Researcher: This site on the large ribosomal subunit protein eL30 from Thermoprotei mixes greasy isoleucines and a tyrosine with charged lysines and glutamate, mostly on helices. How can a nanobody cover the one kind while accommodating the other?

The target is: MSAVSTVEDLIREIVRSGKVVIGFRRSVKNAKIGKVKALIVAQKIPGEMLSEILYIAKIGDLPVIMFRGGSIDLGTLIGKPFPVSTIGVLDTGNVSIDKIREFASSQKG

The starting nanobody, numbered sequentially along its chain, is: QVQLVESGGGLVQAGGSLRLSCAASGSISSDDAMGWYRQAPGKQRELVAAISGSGNTYYADSVKGRFTLSRDNAKNTVYLQMNSLKPEDTAVYYCNVLADQLYWGQGTQVTVSS

In silico complex, binder last:
Amino acid sequence: MSAVSTVEDLIREIVRSGKVVIGFRRSVKNAKIGKVKALIVAQKIPGEMLSEILYIAKIGDLPVIMFRGGSIDLGTLIGKPFPVSTIGVLDTGNVSIDKIREFASSQKG
Amino acid sequence: QVQLVESGGGLVQAGGSLRLSCAASGSISSDDAMGWYRQAPGKQRELVAAISGSGNTYYADSVKGRFTLSRDNAKNTVYLQMNSLKPEDTAVYYCNVLADQLYWGQGTQVTVSS
Repeated sequence: MSAVSTVEDLIREIVRSGKVVIGFRRSVKNAKIGKVKALIVAQKIPGEMLSEILYIAKIGDLPVIMFRGGSIDLGTLIGKPFPVSTIGVLDTGNVSIDKIREFASSQKG
Repeated sequence: QVQLVESGGGLVQAGGSLRLSCAASGSISSDDAMGWYRQAPGKQRELVAAISGSGNTYYADSVKGRFTLSRDNAKNTVYLQMNSLKPEDTAVYYCNVLADQLYWGQGTQVTVSS
């Protein structure tokens, strides 16, 4: 585990040790061409945006981490001064993809 | 703008086969994902099969082993080969493309008689 026990810790470690793209359009674009290994999504993103994310995630069998906060909270979590609705993970860094899938599968509506 | 032209639906006996086609035109590239949804009477629309720009494919559990999706990038066309058709496959099949947004075709009826 190394210090990853919450979704917030998971996200921080991915961003710290891995490689991500930030923003909805960048995340979907990279996912469409197979560069994304996981997607992170803020709570209450617009329904059309969520539909696109779930569509491409289903095709690529990508784990989707639902962050329980809004886009402002997700931005703050990763040290950005602007709202962040979506993060595309290109390289998971010190966090294994299996760990990410475990967190994604344990989430409920 | 993206336009979708579907074809290949119809009536077929159980155990039979059909091949659906969907040609996309307009502001589309080989990186865009394409696929098929279906909606049976009284049921919610479900994703049947899709292929991404990277070549990854998805199949619903209910069609696994019976349906095959293929893509011709030169024509921006996807084909859904539907084998071993069952009455429960009866539905309107909608082509879709994820380009700058999700686009939908008009739908083509597939009816499988027992």

Modeller: Its framework and CDR3 surround the target's Tyr55, CDR2 lies against the target's Lys58 and Ile59, and CDR1 and CDR3 both reach the target's Lys32. All structures and outcomes here are computed, not measured.

Researcher: Would changing the binder's aspartate 32 to threonine and tyrosine 58 to histidine leave binding unaffected?

Modeller: No, predicted binding drops sharply, with no reliable pose. Threonine cannot keep CDR1's salt bridge to the target's Lys32, and histidine offers a smaller ring to the target's Lys58. Either loss could matter.

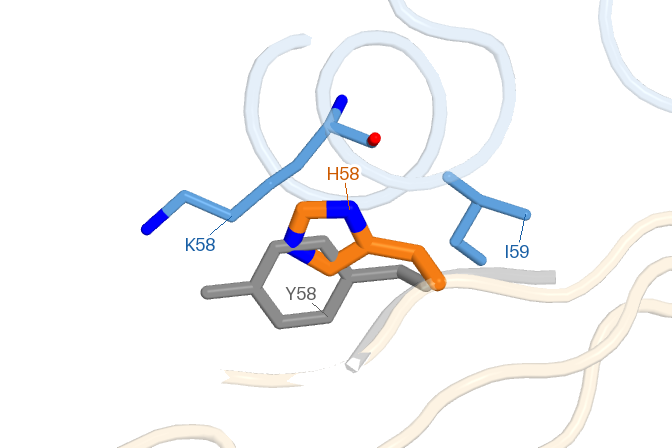
Tyrosine 58 to histidine, overlaid on the earlier pose near target Lys58 and Ile59, with the old side chain gray, the new one orange and the target blue. Throughout, dashed lines are the polar contacts of just the one model drawn; the text counts only contacts that most of the models share.

Researcher: Do isoleucine 51 to leucine, leucine 98 to arginine and leucine 102 to tryptophan make the binder stickier?

Modeller: No, it is predicted to be far less sticky, and its placement is uncertain. In CDR3, Leu98 lies against the target's Lys32, Glu52 and Tyr55, and Leu102 also touches that tyrosine. Arginine may repel the lysine, and tryptophan may crowd the ring. The binder's Ile51 hardly makes contact.

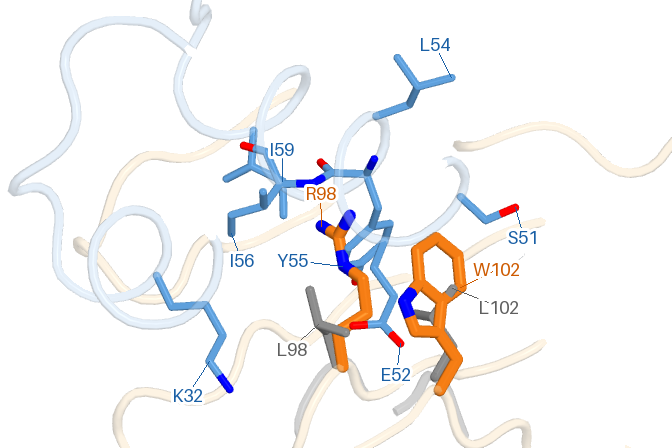
Leucine 98 to arginine and leucine 102 to tryptophan, overlaid near target Lys32, Glu52 and Tyr55.

Researcher: Is the mutant with leucine 98 to aspartate and leucine 102 to valine an upgrade or a downgrade?

Modeller: A large predicted downgrade, without a trustworthy pose. Both substitutions probably remove hydrophobic cover from the target's Tyr55, and aspartate would bring negative charge near its Glu52.

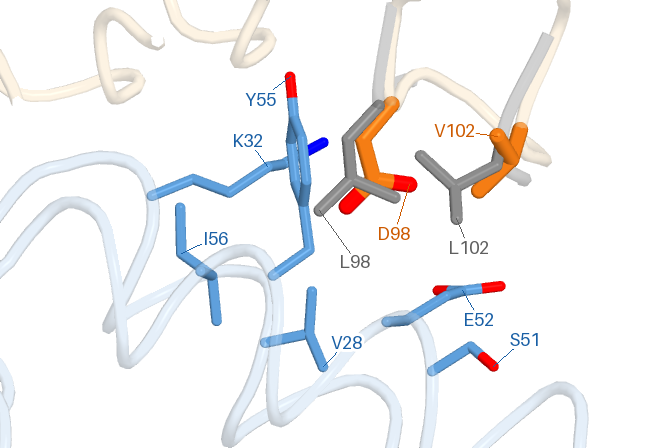
Leucine 98 to aspartate and leucine 102 to valine, overlaid near target Lys32, Glu52 and Tyr55.

Researcher: Is binding indifferent to alanine 50 to methionine with asparagine 96 to glycine?

Modeller: No, it is expected to fall steeply, and no clear pose emerges. The binder's small Ala50 already touches the target's Ile59, so methionine may not fit. Glycine also removes the CDR3 side chain that hydrogen-bonds to the target's Tyr55.

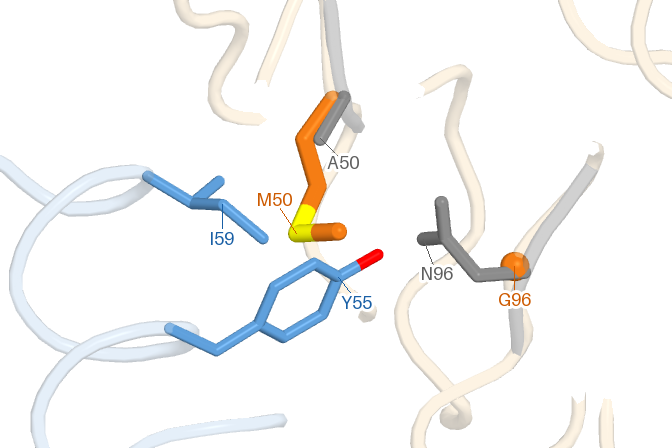
Alanine 50 to methionine and asparagine 96 to glycine, overlaid near target Tyr55 and Ile59.

Researcher: Do glycine 53 to tyrosine and leucine 102 to threonine tighten the grip?

Modeller: No, the modelled grip is much weaker and the pose doubtful. Gly53 in CDR2 grazes the target's Lys32, where a ring may lack room. Threonine offers the target's Tyr55 less nonpolar surface than leucine does.

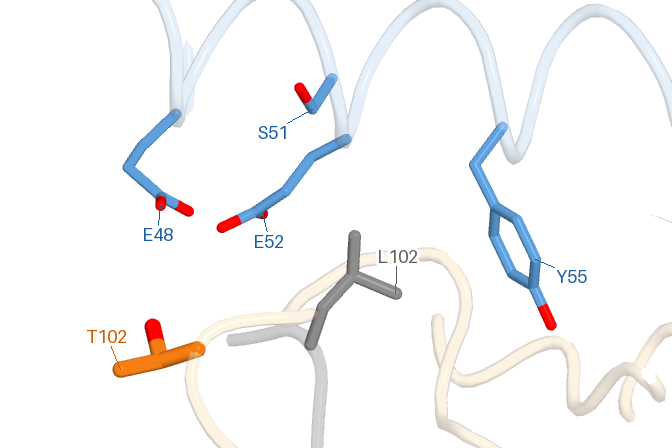
Leucine 102 to threonine, overlaid near target Ser51, Glu52 and Tyr55.

Researcher: Is isoleucine 51 to asparagine with leucine 98 to valine a step up or down?

Modeller: A long step down in predicted binding, with no dependable pose. Valine may be too short to span the target's Lys32, Glu52 and Tyr55. The binder's Ile51 only skims the target, but a polar replacement could unsettle CDR2.

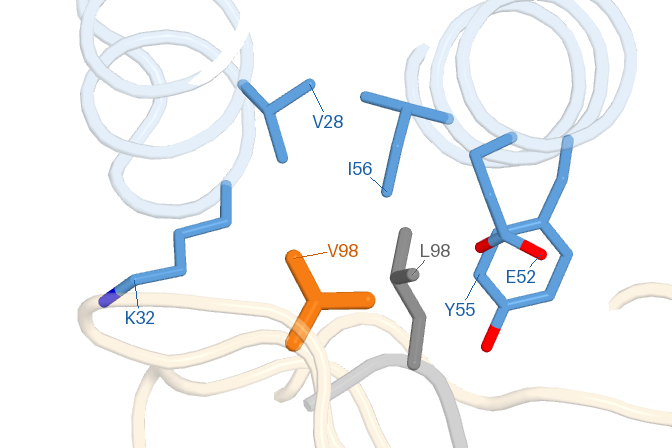
Leucine 98 to valine near target Lys32, Glu52, Tyr55 and Ile56.

Researcher: Would serine 52 to leucine and glutamine 101 to methionine leave binding as it is?

Modeller: No, predicted binding rises, and this mutant becomes the current lead. In CDR2, serine scarcely reaches the target's Ile59, whereas leucine rests against it, a natural hydrophobic pairing. The binder's Leu98 gains contact with the target's Ile56, while its Asn56 slips off the target's Ile59. Residue 101 in CDR3 only brushes the target's Glu52 either way, so leucine is the likelier contributor.

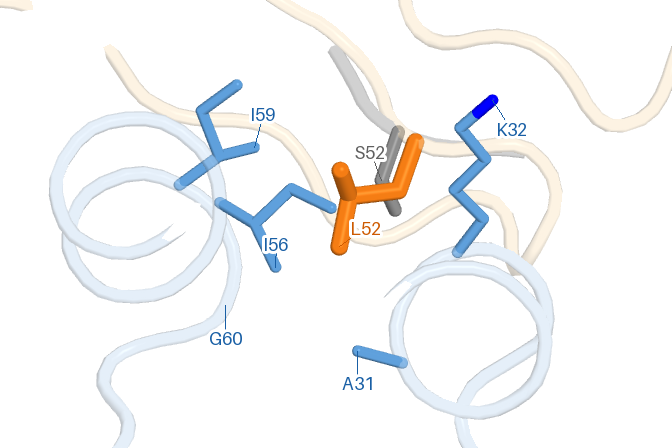
Serine 52 to leucine near target Lys32, Ile56 and Ile59.

Researcher: Do aspartate 32 to lysine and methionine 34 to valine make the current lead stickier?

Modeller: No, far less sticky by prediction, with its position unresolved. CDR1's salt bridge to the target's Lys32 would give way to two positive charges facing each other. The binder's Met34 hardly touches the target's Tyr55, though valine could affect the fold.

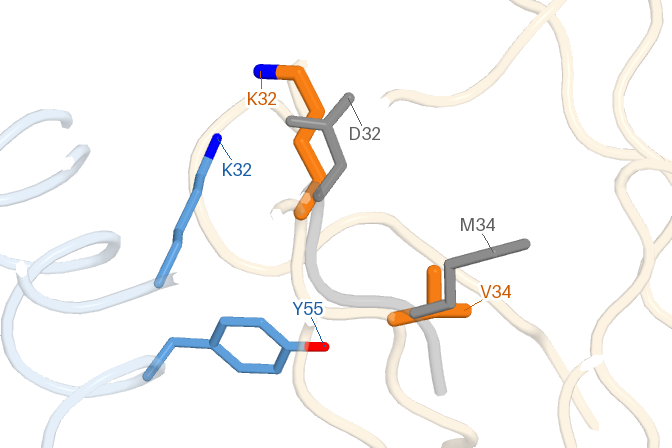
Aspartate 32 to lysine and methionine 34 to valine, overlaid near target Lys32 and Tyr55.

Researcher: Is leucine 52 to tyrosine with alanine 99 to aspartate an upgrade or a downgrade?

Modeller: A severe computed downgrade, lacking a credible pose. Tyrosine may be too bulky for leucine's place against the target's Ile59. Ala99 in CDR3 hydrogen-bonds to the target's Lys32 through its backbone, which aspartate could displace.

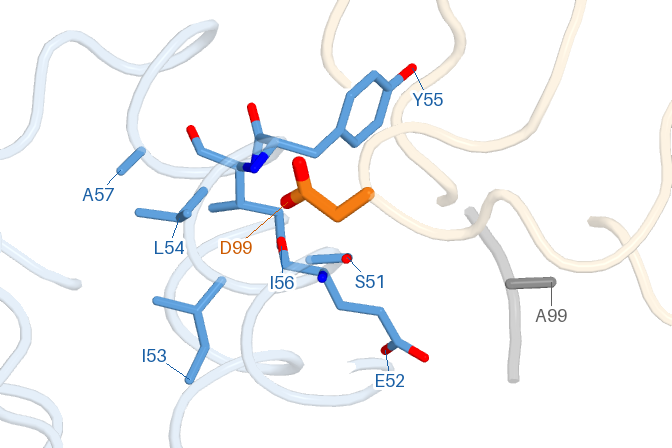
Alanine 99 to aspartate, overlaid near target Glu52, Tyr55 and Ile56.

Researcher: Would leucine 98 to aspartate and alanine 99 to serine leave binding unchanged?

Modeller: No, predicted binding falls a long way, and the pose is unreliable. Both binder residues bond to the target's Lys32 through their backbones. Aspartate might seem a good partner for lysine, but it sacrifices leucine's packing on the target's Tyr55 and Ile56.

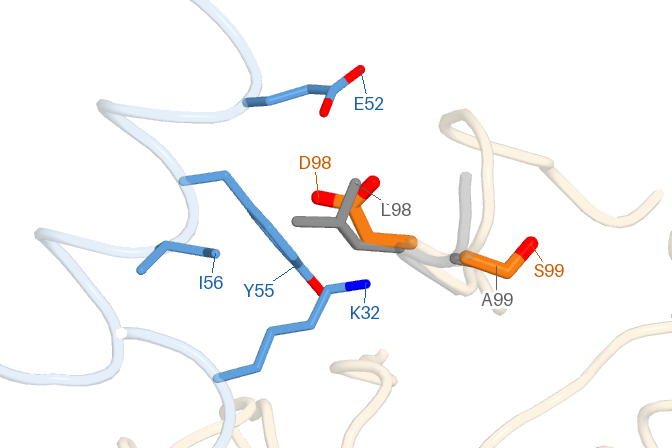
Leucine 98 to aspartate and alanine 99 to serine, overlaid near target Lys32, Glu52, Tyr55 and Ile56.

Researcher: Do glycine 53 to tyrosine and aspartate 100 to glutamate strengthen the hold?

Modeller: No, the expected hold is far weaker, with no settled pose. In the current lead, Gly53 makes a backbone-to-backbone hydrogen bond with the target's Lys32, a close approach that a ring may prevent. Asp100 in CDR3 only grazes the target's Glu52, making that substitution the lesser suspect.

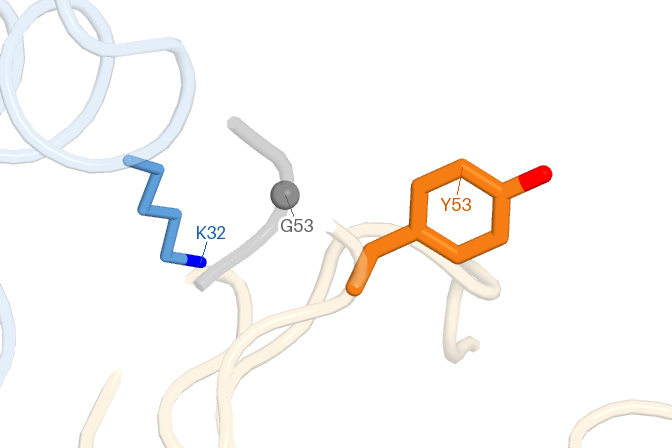
Glycine 53 to tyrosine near target Lys32.

Researcher: Is the mutant with aspartate 31 to threonine, leucine 52 to threonine and methionine 101 to glycine better or worse?

Modeller: Worse in predicted binding. The new threonines keep the old contacts, CDR1's with the target's Ile33 and CDR2's with its Ile59, and the binder's residue 101 stays marginal. The contacts do not explain the drop, though threonine may cover Ile59 less well than leucine.

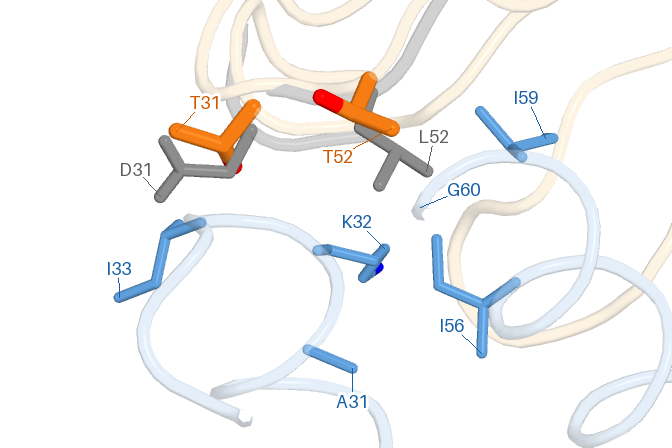
Leucine 52 to threonine and aspartate 31 to threonine near target Ile33, Ile56 and Ile59.

Researcher: Is binding unaffected by asparagine 56 to lysine, asparagine 96 to arginine and aspartate 100 to glutamate?

Modeller: No, it is predicted to rise, and all three enter the current lead. In CDR2, lysine reaches the target's Gly60, which asparagine only skims. The binder's Arg96 still lies against the target's Tyr55, with the hydrogen bond now involving backbone, and its Leu102 gains the target's Ser51. Its Glu100 stays peripheral. Longer side chains may extend the interface, but the credit cannot be divided.

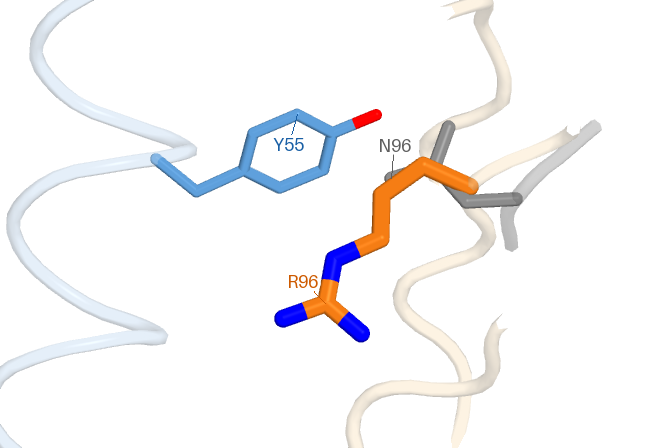
Asparagine 96 to arginine beside target Tyr55.

Researcher: Do threonine 57 to isoleucine and leucine 102 to phenylalanine make it stickier?

Modeller: Yes, stickier by prediction, so both join the current lead. Phenylalanine meets the target's Ser51, Glu52 and Tyr55 as leucine does, but its flat ring may cover them better. Residue 57 in CDR2 barely reaches the target's Ile59 before or after. The framework's Leu47 regains contact with Tyr55, while the binder's Arg96 loses both its bond and its packing there, so those seem dispensable.

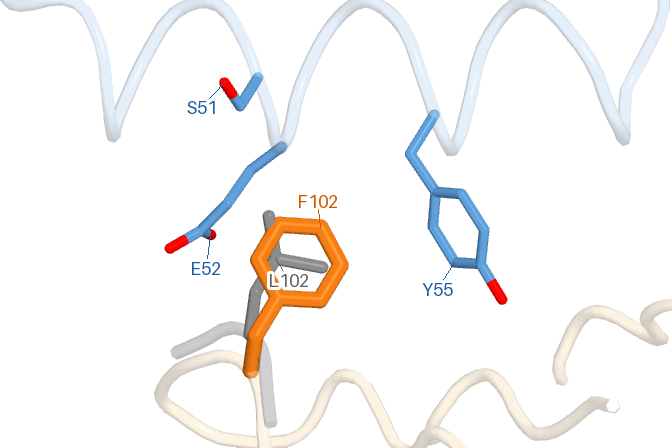
Leucine 102 to phenylalanine near target Ser51, Glu52 and Tyr55.

Researcher: Is leucine 98 to glycine with phenylalanine 102 to leucine an upgrade or a downgrade?

Modeller: A major predicted downgrade, with an uncertain pose. Earlier leads tolerate leucine at 102, so suspicion falls on glycine. It removes the side chain lying among the target's Lys32, Glu52, Tyr55 and Ile56, and may loosen CDR3.

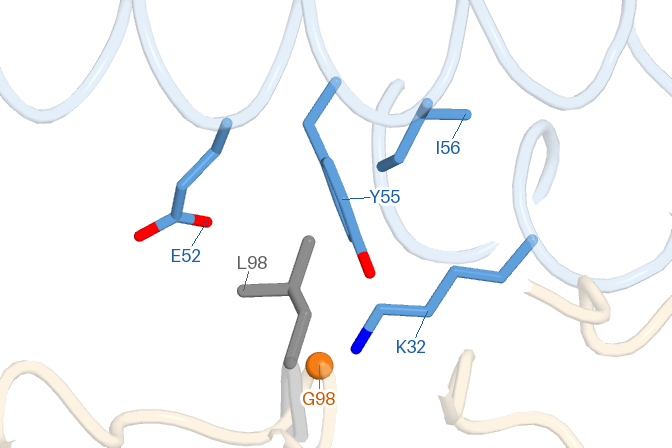
Leucine 98 to glycine, overlaid near target Lys32, Glu52, Tyr55 and Ile56.

Researcher: Would aspartate 31 to isoleucine and glycine 53 to asparagine leave binding alone?

Modeller: No, computed binding drops heavily, and no convincing pose remains. Isoleucine looks a fair match for the target's Ile33, which the binder's Asp31 touches. Asparagine, however, adds a side chain where CDR2 bonds to the backbone of the target's Lys32, and may obstruct it as tyrosine seems to.

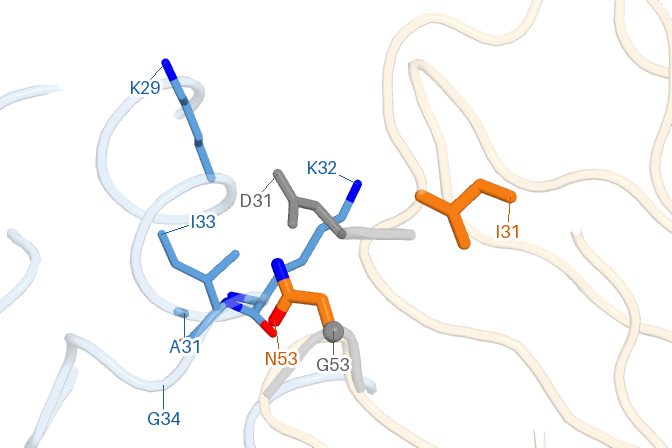
Aspartate 31 to isoleucine and glycine 53 to asparagine, overlaid near target Lys32, Ile33 and Gly34.

Researcher: Do tyrosine 58 to arginine and phenylalanine 102 to serine make it cling more tightly?

Modeller: No, far less tightly in the prediction. Arginine keeps tyrosine's contacts with the target's Lys58 and Ile59 and adds a hydrogen bond to that lysine's backbone. Serine, though, gives up the target's Ser51 and Tyr55 and hardly reaches its Glu52. The binder's Arg96 returns to Tyr55 as its Leu47 leaves. The lost packing probably outweighs the new bond, although arginine near lysine may also cost something.

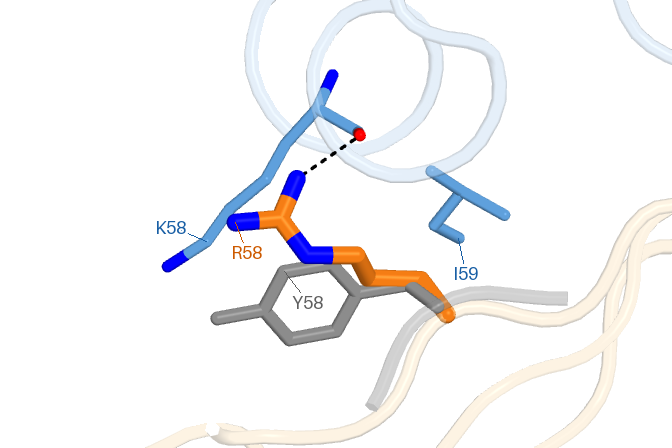
Tyrosine 58 to arginine near target Lys58 and Ile59.

Researcher: Which design comes out best overall?

Modeller: The current lead, which carries Leu52, Lys56, Ile57, Arg96, Glu100, Met101 and Phe102. Its modelled interface is confident, and it is predicted to bind far better than the start.

Its sequence is: QVQLVESGGGLVQAGGSLRLSCAASGSISSDDAMGWYRQAPGKQRELVAAILGSGKIYYADSVKGRFTLSRDNAKNTVYLQMNSLKPEDTAVYYCRVLAEMFYWGQGTQVTVSS

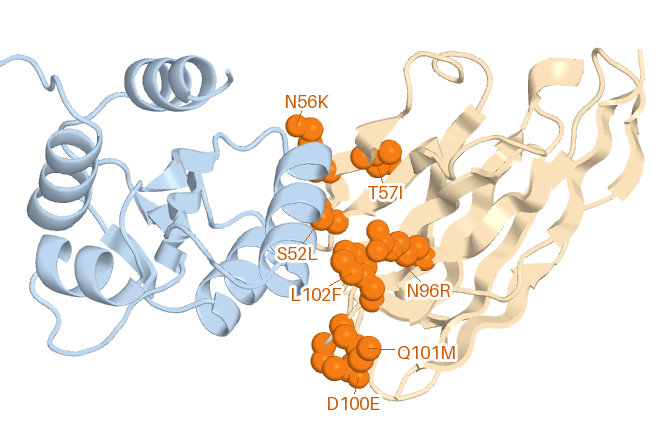
The whole final complex, with the target pale blue, the binder pale orange and side chains that differ from the start as orange spheres.

Researcher: What does this target want from a binder?

Modeller: The predictions favor hydrophobic and aromatic cover for its Tyr55, from the binder's Tyr37, Leu47, Leu98 and Phe102. Along the target's Ile56, Lys58 and Ile59, they favor the binder's small Ala50, aliphatic Leu52 and aromatic Tyr58. The target's Lys32 takes a salt bridge from the binder's Asp32 and backbone hydrogen bonds from its Gly53, Ser54, Leu98 and Ala99.

Because the substitutions come in groups, each preference is an inference. On the binder, the predictions argue against losing the acid at 32, adding bulk at 50 or 53, shortening or charging Leu98, and putting a small or polar side chain at 102.